# Fitting a nanobody to the strand face of an ABM domain

A surface built from β-strands poses a mixed chemical problem: a binder has to cover exposed nonpolar side chains while leaving neighbouring charges either solvated or paired. The site on this bacterial ABM domain-containing protein combines aromatic and aliphatic residues with glutamates, and takes in both ends of the chain. The binder is a 122-residue nanobody. All structures and binding outcomes here come from computational prediction, not measurement.

Target sequence: MEVFCVTVEYEGVRPSDNYTSFTLWATLEGARRALKQERKDILKKPGWSEDTIEADEDDRFSATIDEYYSESYNVTISKEPVHE

Starting nanobody: QVQLQESGGGLVQPGGSLRLSCSASGSTSGILVMGWYRQALGKQRELVANIFSSGLINYIDSVKGRFTISRDNAKNMVYLQMNSLKPEDTAVYFCNAITVELGGNPKFYEYWGQGTQVTVSS

In silico complex, binder last:
Amino acid sequence: MEVFCVTVEYEGVRPSDNYTSFTLWATLEGARRALKQERKDILKKPGWSEDTIEADEDDRFSATIDEYYSESYNVTISKEPVHE
Amino acid sequence: QVQLQESGGGLVQPGGSLRLSCSASGSTSGILVMGWYRQALGKQRELVANIFSSGLINYIDSVKGRFTISRDNAKNMVYLQMNSLKPEDTAVYFCNAITVELGGNPKFYEYWGQGTQVTVSS
Repeated sequence: MEVFCVTVEYEGVRPSDNYTSFTLWATLEGARRALKQERKDILKKPGWSEDTIEADEDDRFSATIDEYYSESYNVTISKEPVHE
Repeated sequence: QVQLQESGGGLVQPGGSLRLSCSASGSTSGILVMGWYRQALGKQRELVANIFSSGLINYIDSVKGRFTISRDNAKNMVYLQMNSLKPEDTAVYFCNAITVELGGNPKFYEYWGQGTQVTVSS
């Protein structure tokens, strides 16, 4: 049996602003909905727009701002095995 | 129901080392992932490292190469070896566990320890 992990990684202008978070989902459909929600929330932030997107897939979303300093988000879905 | 108990926090000089321990008790057979979070004054709690029952390990970038997470499956223990400590590592460190309840529709439950203070100061 397997579950699904949605990982959000943020790289900011200062390394101290970097973070990683994750959520767990029973189904791939739930994980994809969560990724879509992360996409929506990221694109609402000041400076982020569809023009900043580098990857926009069912299981991966990434966006980068690359003017004076580089900032990026990366959201991915991975599978995790669960023993019974 | 899982109970988590942290130990090993304290005061240390920059460049020093500490080893945090977390013991899990109760209904531990369903633990999918255990890990460490930290919360510095005025900041949000952040992931530091985790280890899945599969053996998969994750670290945040700022601790990679300095911190090592490990587990003792027989004892339901998770450890965080923290080397080359910096003042920026000062925070309350929390043990975290997520269990999965299998069935028709898997359910996830999250548990937290009470936290242990790590202070890196000269």

At the start, binder V33, L47 and I98 lie against target F22, and binder L32 and I98 meet target L24. In CDR2, F52 rests on target E80, while S54 hydrogen-bonds to that glutamate and touches target P81. CDR3 residues L102, P106 and F108 cover the target's termini and its L24–A26 stretch. Framework D61 sits near the like charge of target E11.

Every edit is to the binder, and each trial starts from the incumbent, the best design so far.

## The CDR3 loop and the CDR2 contacts around target E80

Trial 1 is N58M/L102I/P106I. In CDR2, N58 has no steady partner; in CDR3, L102 touches target M1, V82 and E84, and P106 touches target M1 and A26. Judged against the starting design, the edits confer greatly improved predicted binding and are carried forward.

M58 reaches target F22, I102 keeps the leucine's partners, and I106 adds target V3. Binder F52 also meets F22 as V33 and L47 leave it, and binder D61 hydrogen-bonds to target N18. Added nonpolar coverage plausibly helps, though no single edit can take the credit.

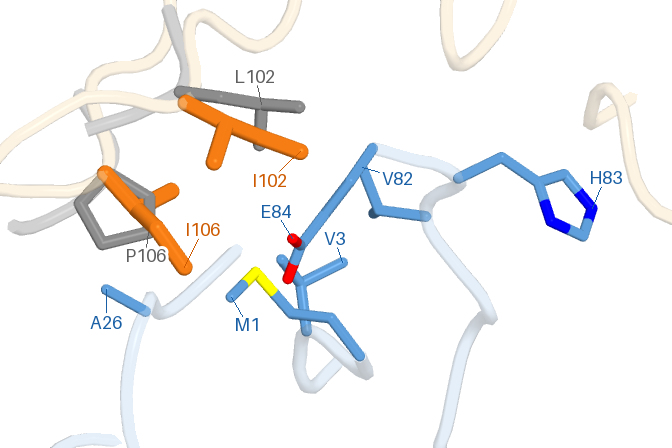
L102I/P106I near target M1, V3, A26 and V82, with old side chains gray, new ones orange and target residues blue. Only one of the repeated predictions is pictured each time, with dashes for its possible hydrogen bonds; some don't hold up in repeat predictions, and the text doesn't count them.

Trial 2 considers S54R, replacing the CDR2 serine that hydrogen-bonds to target E80 and touches P81. Relative to the incumbent, predicted affinity is lowered, and the edit is dropped. R54 forms a salt bridge with E80 and still touches P81. The charge pair may not repay the cost of desolvating and ordering a long side chain where a small one fits.

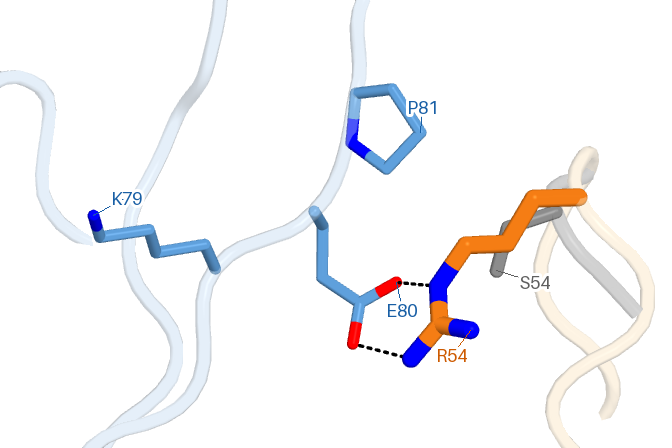
S54R beside target K79, E80 and P81.

Trial 3 is N50S/F52S/L56F, all in CDR2. N50 touches target F22, F52 spans target F22, L24 and E80, and L56 rests on E80. The combination is predicted to make a far looser binder and is discarded. No reliable pose emerges, so new contacts are unknown. Losing the broad ring at position 52 is one possible cause.

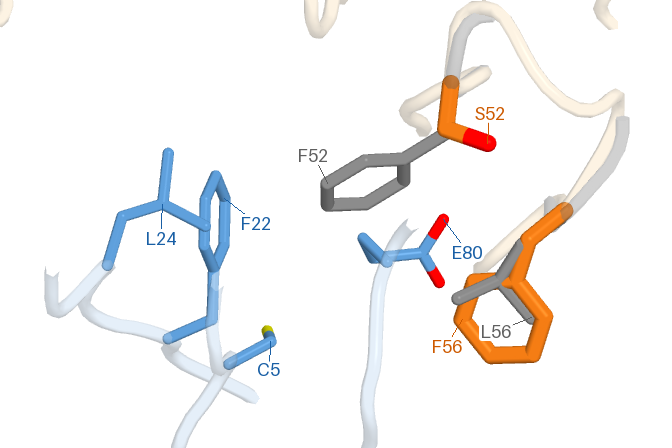
F52S/L56F laid onto the earlier design's pose, with target C5, F22, L24 and E80.

Trial 4 is F52Y/V100I/F108G. Besides the ring over target F22, L24 and E80, it changes CDR3 V100, on target V82, and F108, on target V3, L24, W25 and A26. Under these edits, the interface is expected to become much weaker, so the incumbent stays. The variant cannot be placed with confidence. Glycine probably leaves a nonpolar patch bare, although the added hydroxyl or larger isoleucine could contribute.

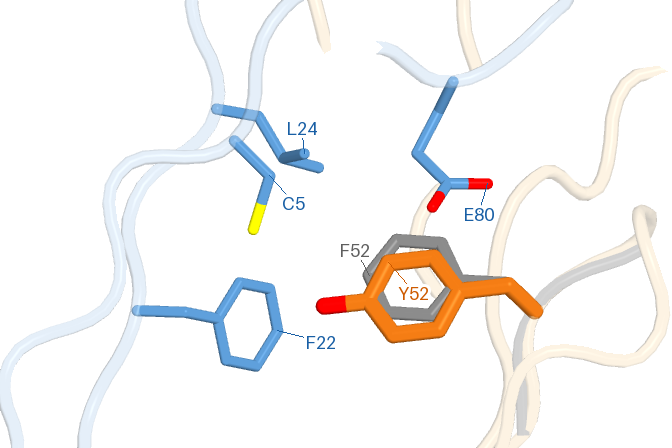
F52Y superimposed on the earlier design's pose, near target F22, L24 and E80.

Trial 5, S54T, changes the serine next to target E80 and P81. The model's output is severely impaired binding, and serine stays. There is no dependable pose to explain this. Threonine retains a hydroxyl, but its β-branch may crowd the site or distort CDR2. Together with S54R, this suggests little tolerance for added bulk.

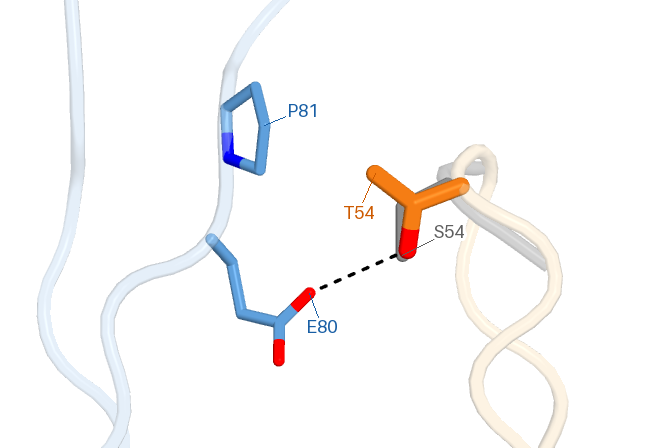
S54T beside target E80 and P81.

Trial 6, I102L, restores the original CDR3 residue where isoleucine touches target M1, V82 and E84. This variant is predicted to bind about as well as the incumbent, which keeps I102. Leucine has the same partners, so either isomer seems to serve. The gain in trial 1 therefore probably comes from N58M, P106I or both.

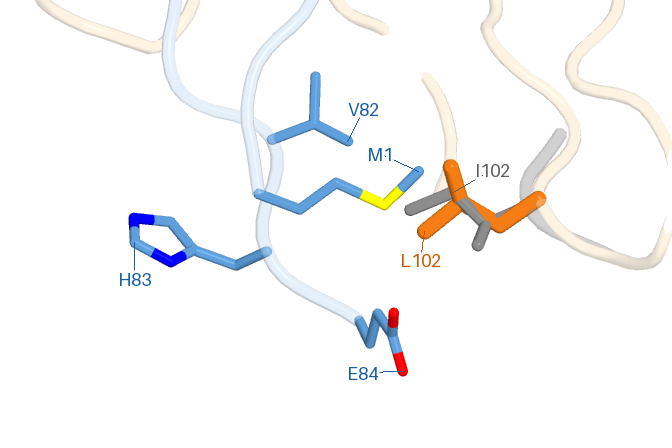
I102L among target M1, V82, H83 and E84.

## The strand face around target F22

Trial 7 is N50V, at a CDR2 asparagine lying against target F22. Judged against the incumbent, it confers improved predicted binding and is kept. V50 still touches F22, binder L47 returns to that ring, and binder M58 reaches target T7. Valine likely suits the aromatic surface better than an amide, which gives up hydrogen bonds to water when buried.

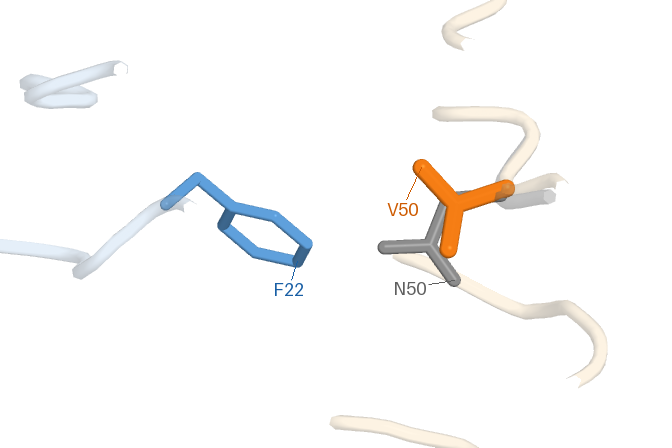
N50V next to target F22.

Trial 8 considers F52P/S54R/Y59K in CDR2. F52 touches target F22 and E80, S54 engages target E80 and P81, and Y59 only grazes target T20. Computed affinity falls sharply, and the edits are dropped. No trustworthy pose is available. Proline removes the aromatic ring and constrains the backbone, which may compound the penalty already seen for S54R.

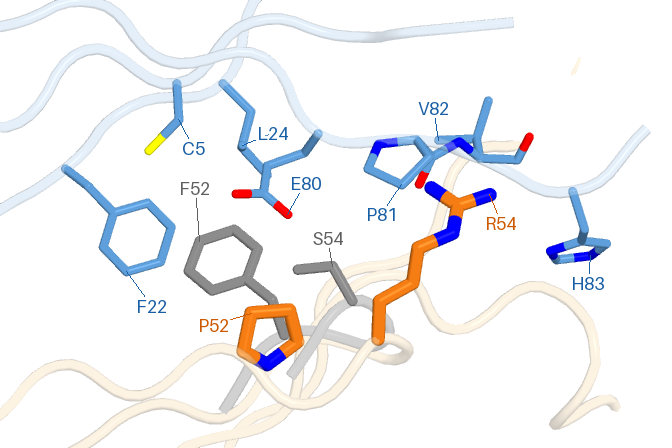
F52P/S54R laid onto the earlier design's pose, with target F22, L24, E80 and P81.

Trial 9 is L32F/F52L/Y59F. CDR1 L32 rests on target L24, F52 on target F22 and E80, and Y59 brushes target T20. The set is predicted to make the binder far looser and is not kept.

F32 spreads over target V3, L24, E80 and V82, and F59 stays marginal. L52 holds only E80, and binder M58 leaves target T7. Wider contact from CDR1 apparently cannot offset these losses, or the larger ring itself disturbs the fit.

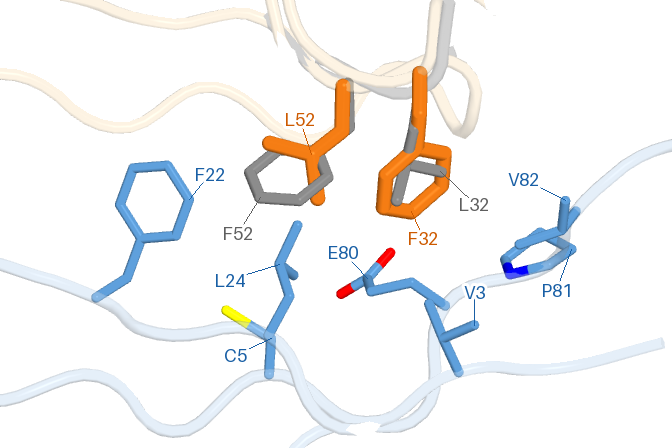
L32F/F52L with target V3, F22, L24, E80 and V82.

## The target's C-terminal tail and neighbouring strands

Trial 10 is S53I/L56R/I102L. In CDR2, S53 scarcely reaches target P81 and L56 lies on target E80; CDR3 I102 touches target M1, V82 and E84. Under these edits, the modelled interface becomes stronger, and all three are carried forward.

I53 lies along target V82, H83 and E84, R56 forms a salt bridge with target E80, and framework N73 hydrogen-bonds to target E84. L102 keeps target M1 and V82 only. Binder S54 loses its hydrogen bond to E80, while M58 and I106 leave target T7 and M1 respectively. Since I102L was neutral alone, the likely gains are tail coverage, the charge pair or both.

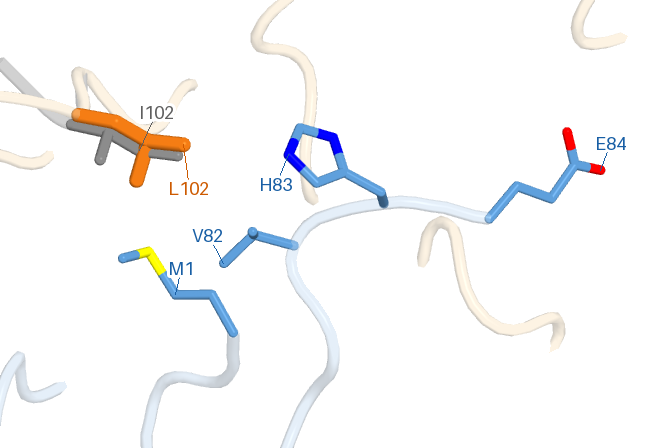
I102L beside target M1, V82, H83 and E84.

Trial 11 is F52Y/I53H/L102I. F52 touches target F22 and E80, I53 covers target V82–E84, and L102 meets target M1 and V82. The model returns greatly impaired binding, so the incumbent stands. Y52 loses F22, H53 retains only H83, and binder N73 loses its bond to E84; I102 keeps the same partners. The two more polar CDR2 side chains are the likelier causes, but their effects cannot be separated.

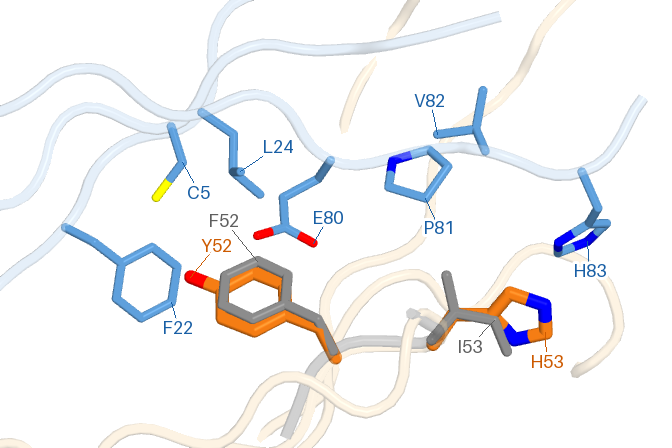
F52Y/I53H with target F22, E80, V82 and H83.

Trial 12 is V33I/F52L/R56G. In the incumbent, CDR1 V33 touches target F22, F52 spans F22 and target E80, and R56 pairs with E80. The variant is predicted to bind much more loosely and is set aside. Its pose is uncertain. Removing both the ring and the positive charge plausibly undermines the hold on these strands.

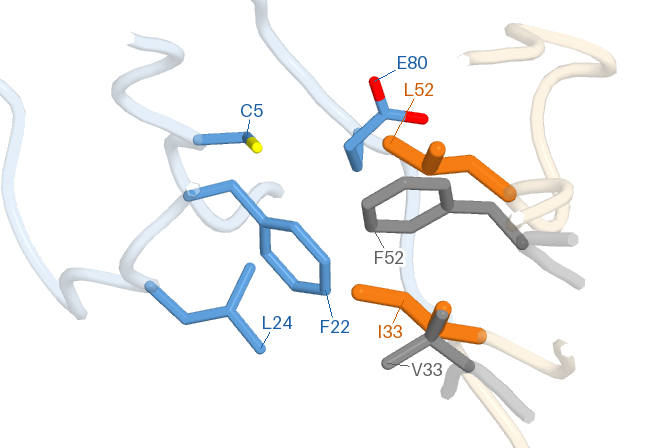
V33I/F52L near target C5, F22, L24 and E80.

Trial 13 is I53L, at the CDR2 residue covering target V82, H83 and E84. Judged against the incumbent, it confers essentially no change in predicted binding, and I53 stays. L53 covers the same residues, binder F52 adds target C5, and binder S54 regains its bond to target E80. The tail seems to accept either branching pattern in an aliphatic side chain of this size.

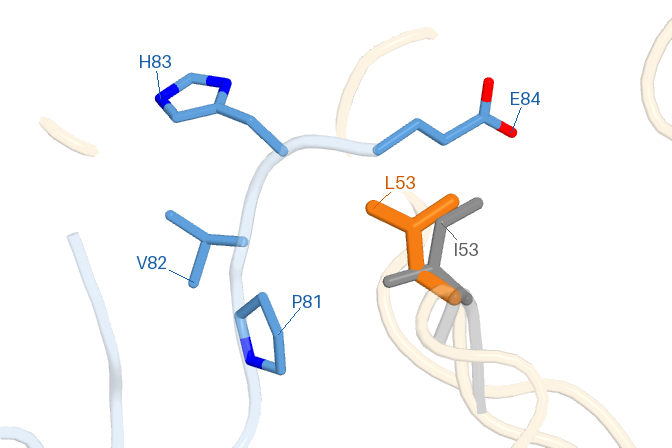
I53L along target P81, V82, H83 and E84.

## Across the CDR2 and CDR3 patches

Trial 14 considers F52L alone, replacing the ring on target F22 and E80. Predicted affinity is lowered, and F52 is retained. L52 touches E80 but misses F22. Binder R56 trades its salt bridge for a hydrogen bond to target T7, and I53 leaves target H83 and E84, although S54 bonds to E80 again. The phenyl ring may both reach F22 and position the rest of CDR2.

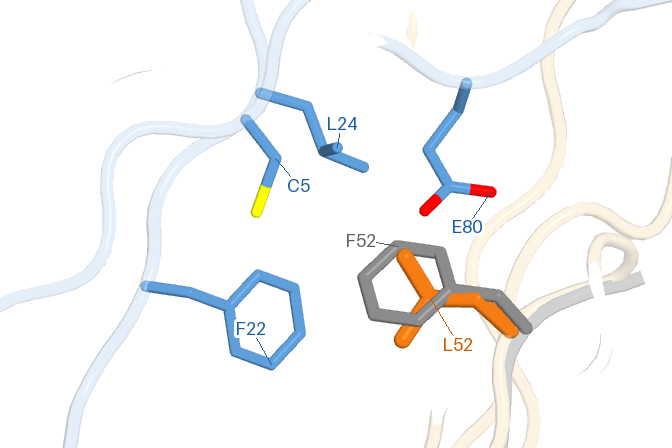
F52L among target C5, F22, L24 and E80.

Trial 15 is I53F/I106T/F108W. I53 covers target V82–E84, while in CDR3, I106 touches target A26 and F108 lies on target V3 and L24–A26. These edits are expected to make a far looser binder and are dropped.

F53 shifts to target P81–H83, T106 adds target M1, and W108 keeps the same partners. Binder G30 and I31 gain backbone hydrogen bonds to the backbone of target H83, and L32 reaches target V3. However, binder V33, N73 and L102 lose target F22, E84 and V82 respectively. The contacts alone do not explain so large a drop; bulkier rings may strain the fit, or threonine may be too polar.

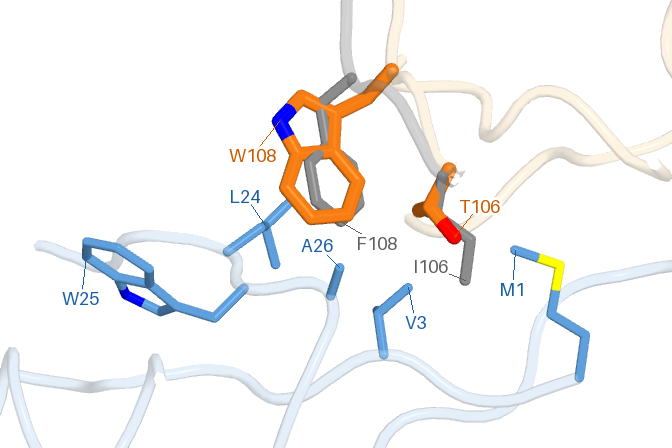
I106T/F108W with target M1, V3, L24, W25 and A26.

Trial 16, V50N/I53S/I106P, restores starting residues where V50 touches target F22, I53 the target's tail and I106 target A26. Under these reversions, the computed interface becomes much weaker, and the incumbent remains.

N50 and S53 only skim target F22 and P81 respectively, while P106 touches target M1 and A26. Binder V33 leaves F22 and N73 loses its bond to target E84. New contacts from binder L32, S54 and L102 apparently do not compensate, which supports a collective role for the aliphatic side chains.

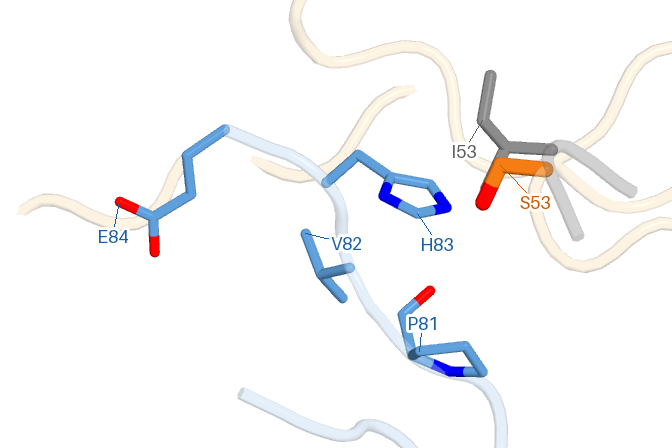
I53S beside target P81, V82, H83 and E84.

Trial 17 is F52V, again at the ring spanning target F22 and E80. The model's output is severely impaired binding, and the edit is discarded. V52 keeps only E80, binder I53 leaves target H83 and E84, and N73 loses its bond to E84. Binder S54, L102 and I106 regain target E80, E84 and M1 respectively. Valine is shorter than leucine and β-branched, which may explain its larger penalty.

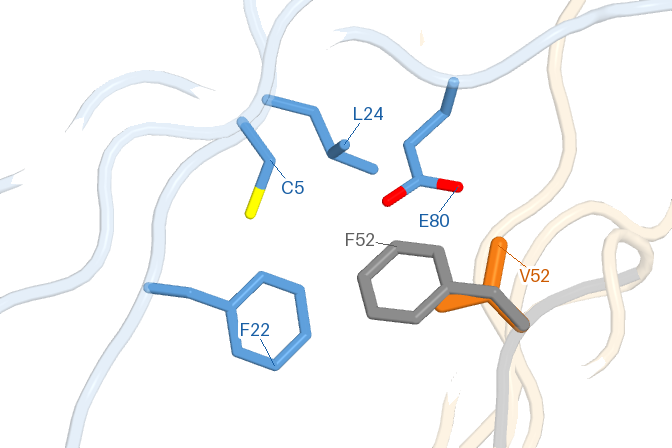
F52V among target C5, F22, L24 and E80.

## The whole interface

The best design is the incumbent from trial 10, which carries N50V/S53I/L56R/N58M/P106I relative to the start. It is predicted to bind far better than the starting nanobody, with a confidently modelled interface.

Final nanobody: QVQLQESGGGLVQPGGSLRLSCSASGSTSGILVMGWYRQALGKQRELVAVIFISGRIMYIDSVKGRFTISRDNAKNMVYLQMNSLKPEDTAVYFCNAITVELGGNIKFYEYWGQGTQVTVSS

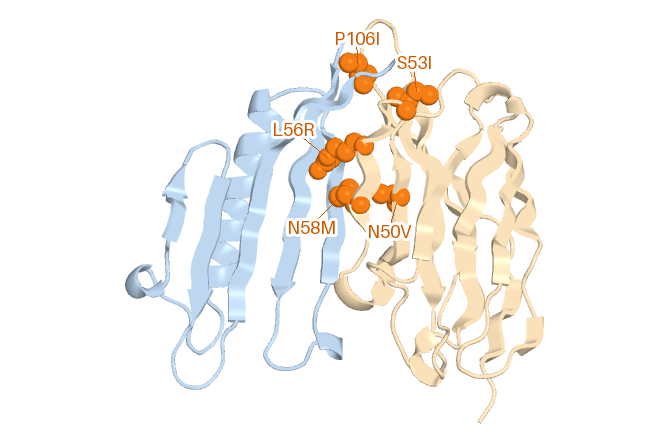
The final complex, with the target pale blue, the binder pale orange and side chains that differ from the start as orange spheres.

The predictions favor a nonpolar enclosure of target F22 by binder V33, L47, V50, F52, M58 and I98. Single edits support valine over asparagine at 50, and phenylalanine over leucine or valine at 52. Next to this cluster, the favored design keeps F108 on target V3 and L24–A26, with I106 on A26, though neither position is tested alone.

At the target's tail, the predictions accept isoleucine or leucine at binder positions 53 and 102, while framework R71 and N73 give target E84 polar partners. Near target E80, they favor a small serine at 54 and accommodate arginine at 56.

They disfavor replacing binder F52, enlarging S54, and combinations that put polar residues on the nonpolar patches. Added contacts are not enough by themselves: both a new salt bridge and a more widely touching ring appear in variants with weaker predicted binding.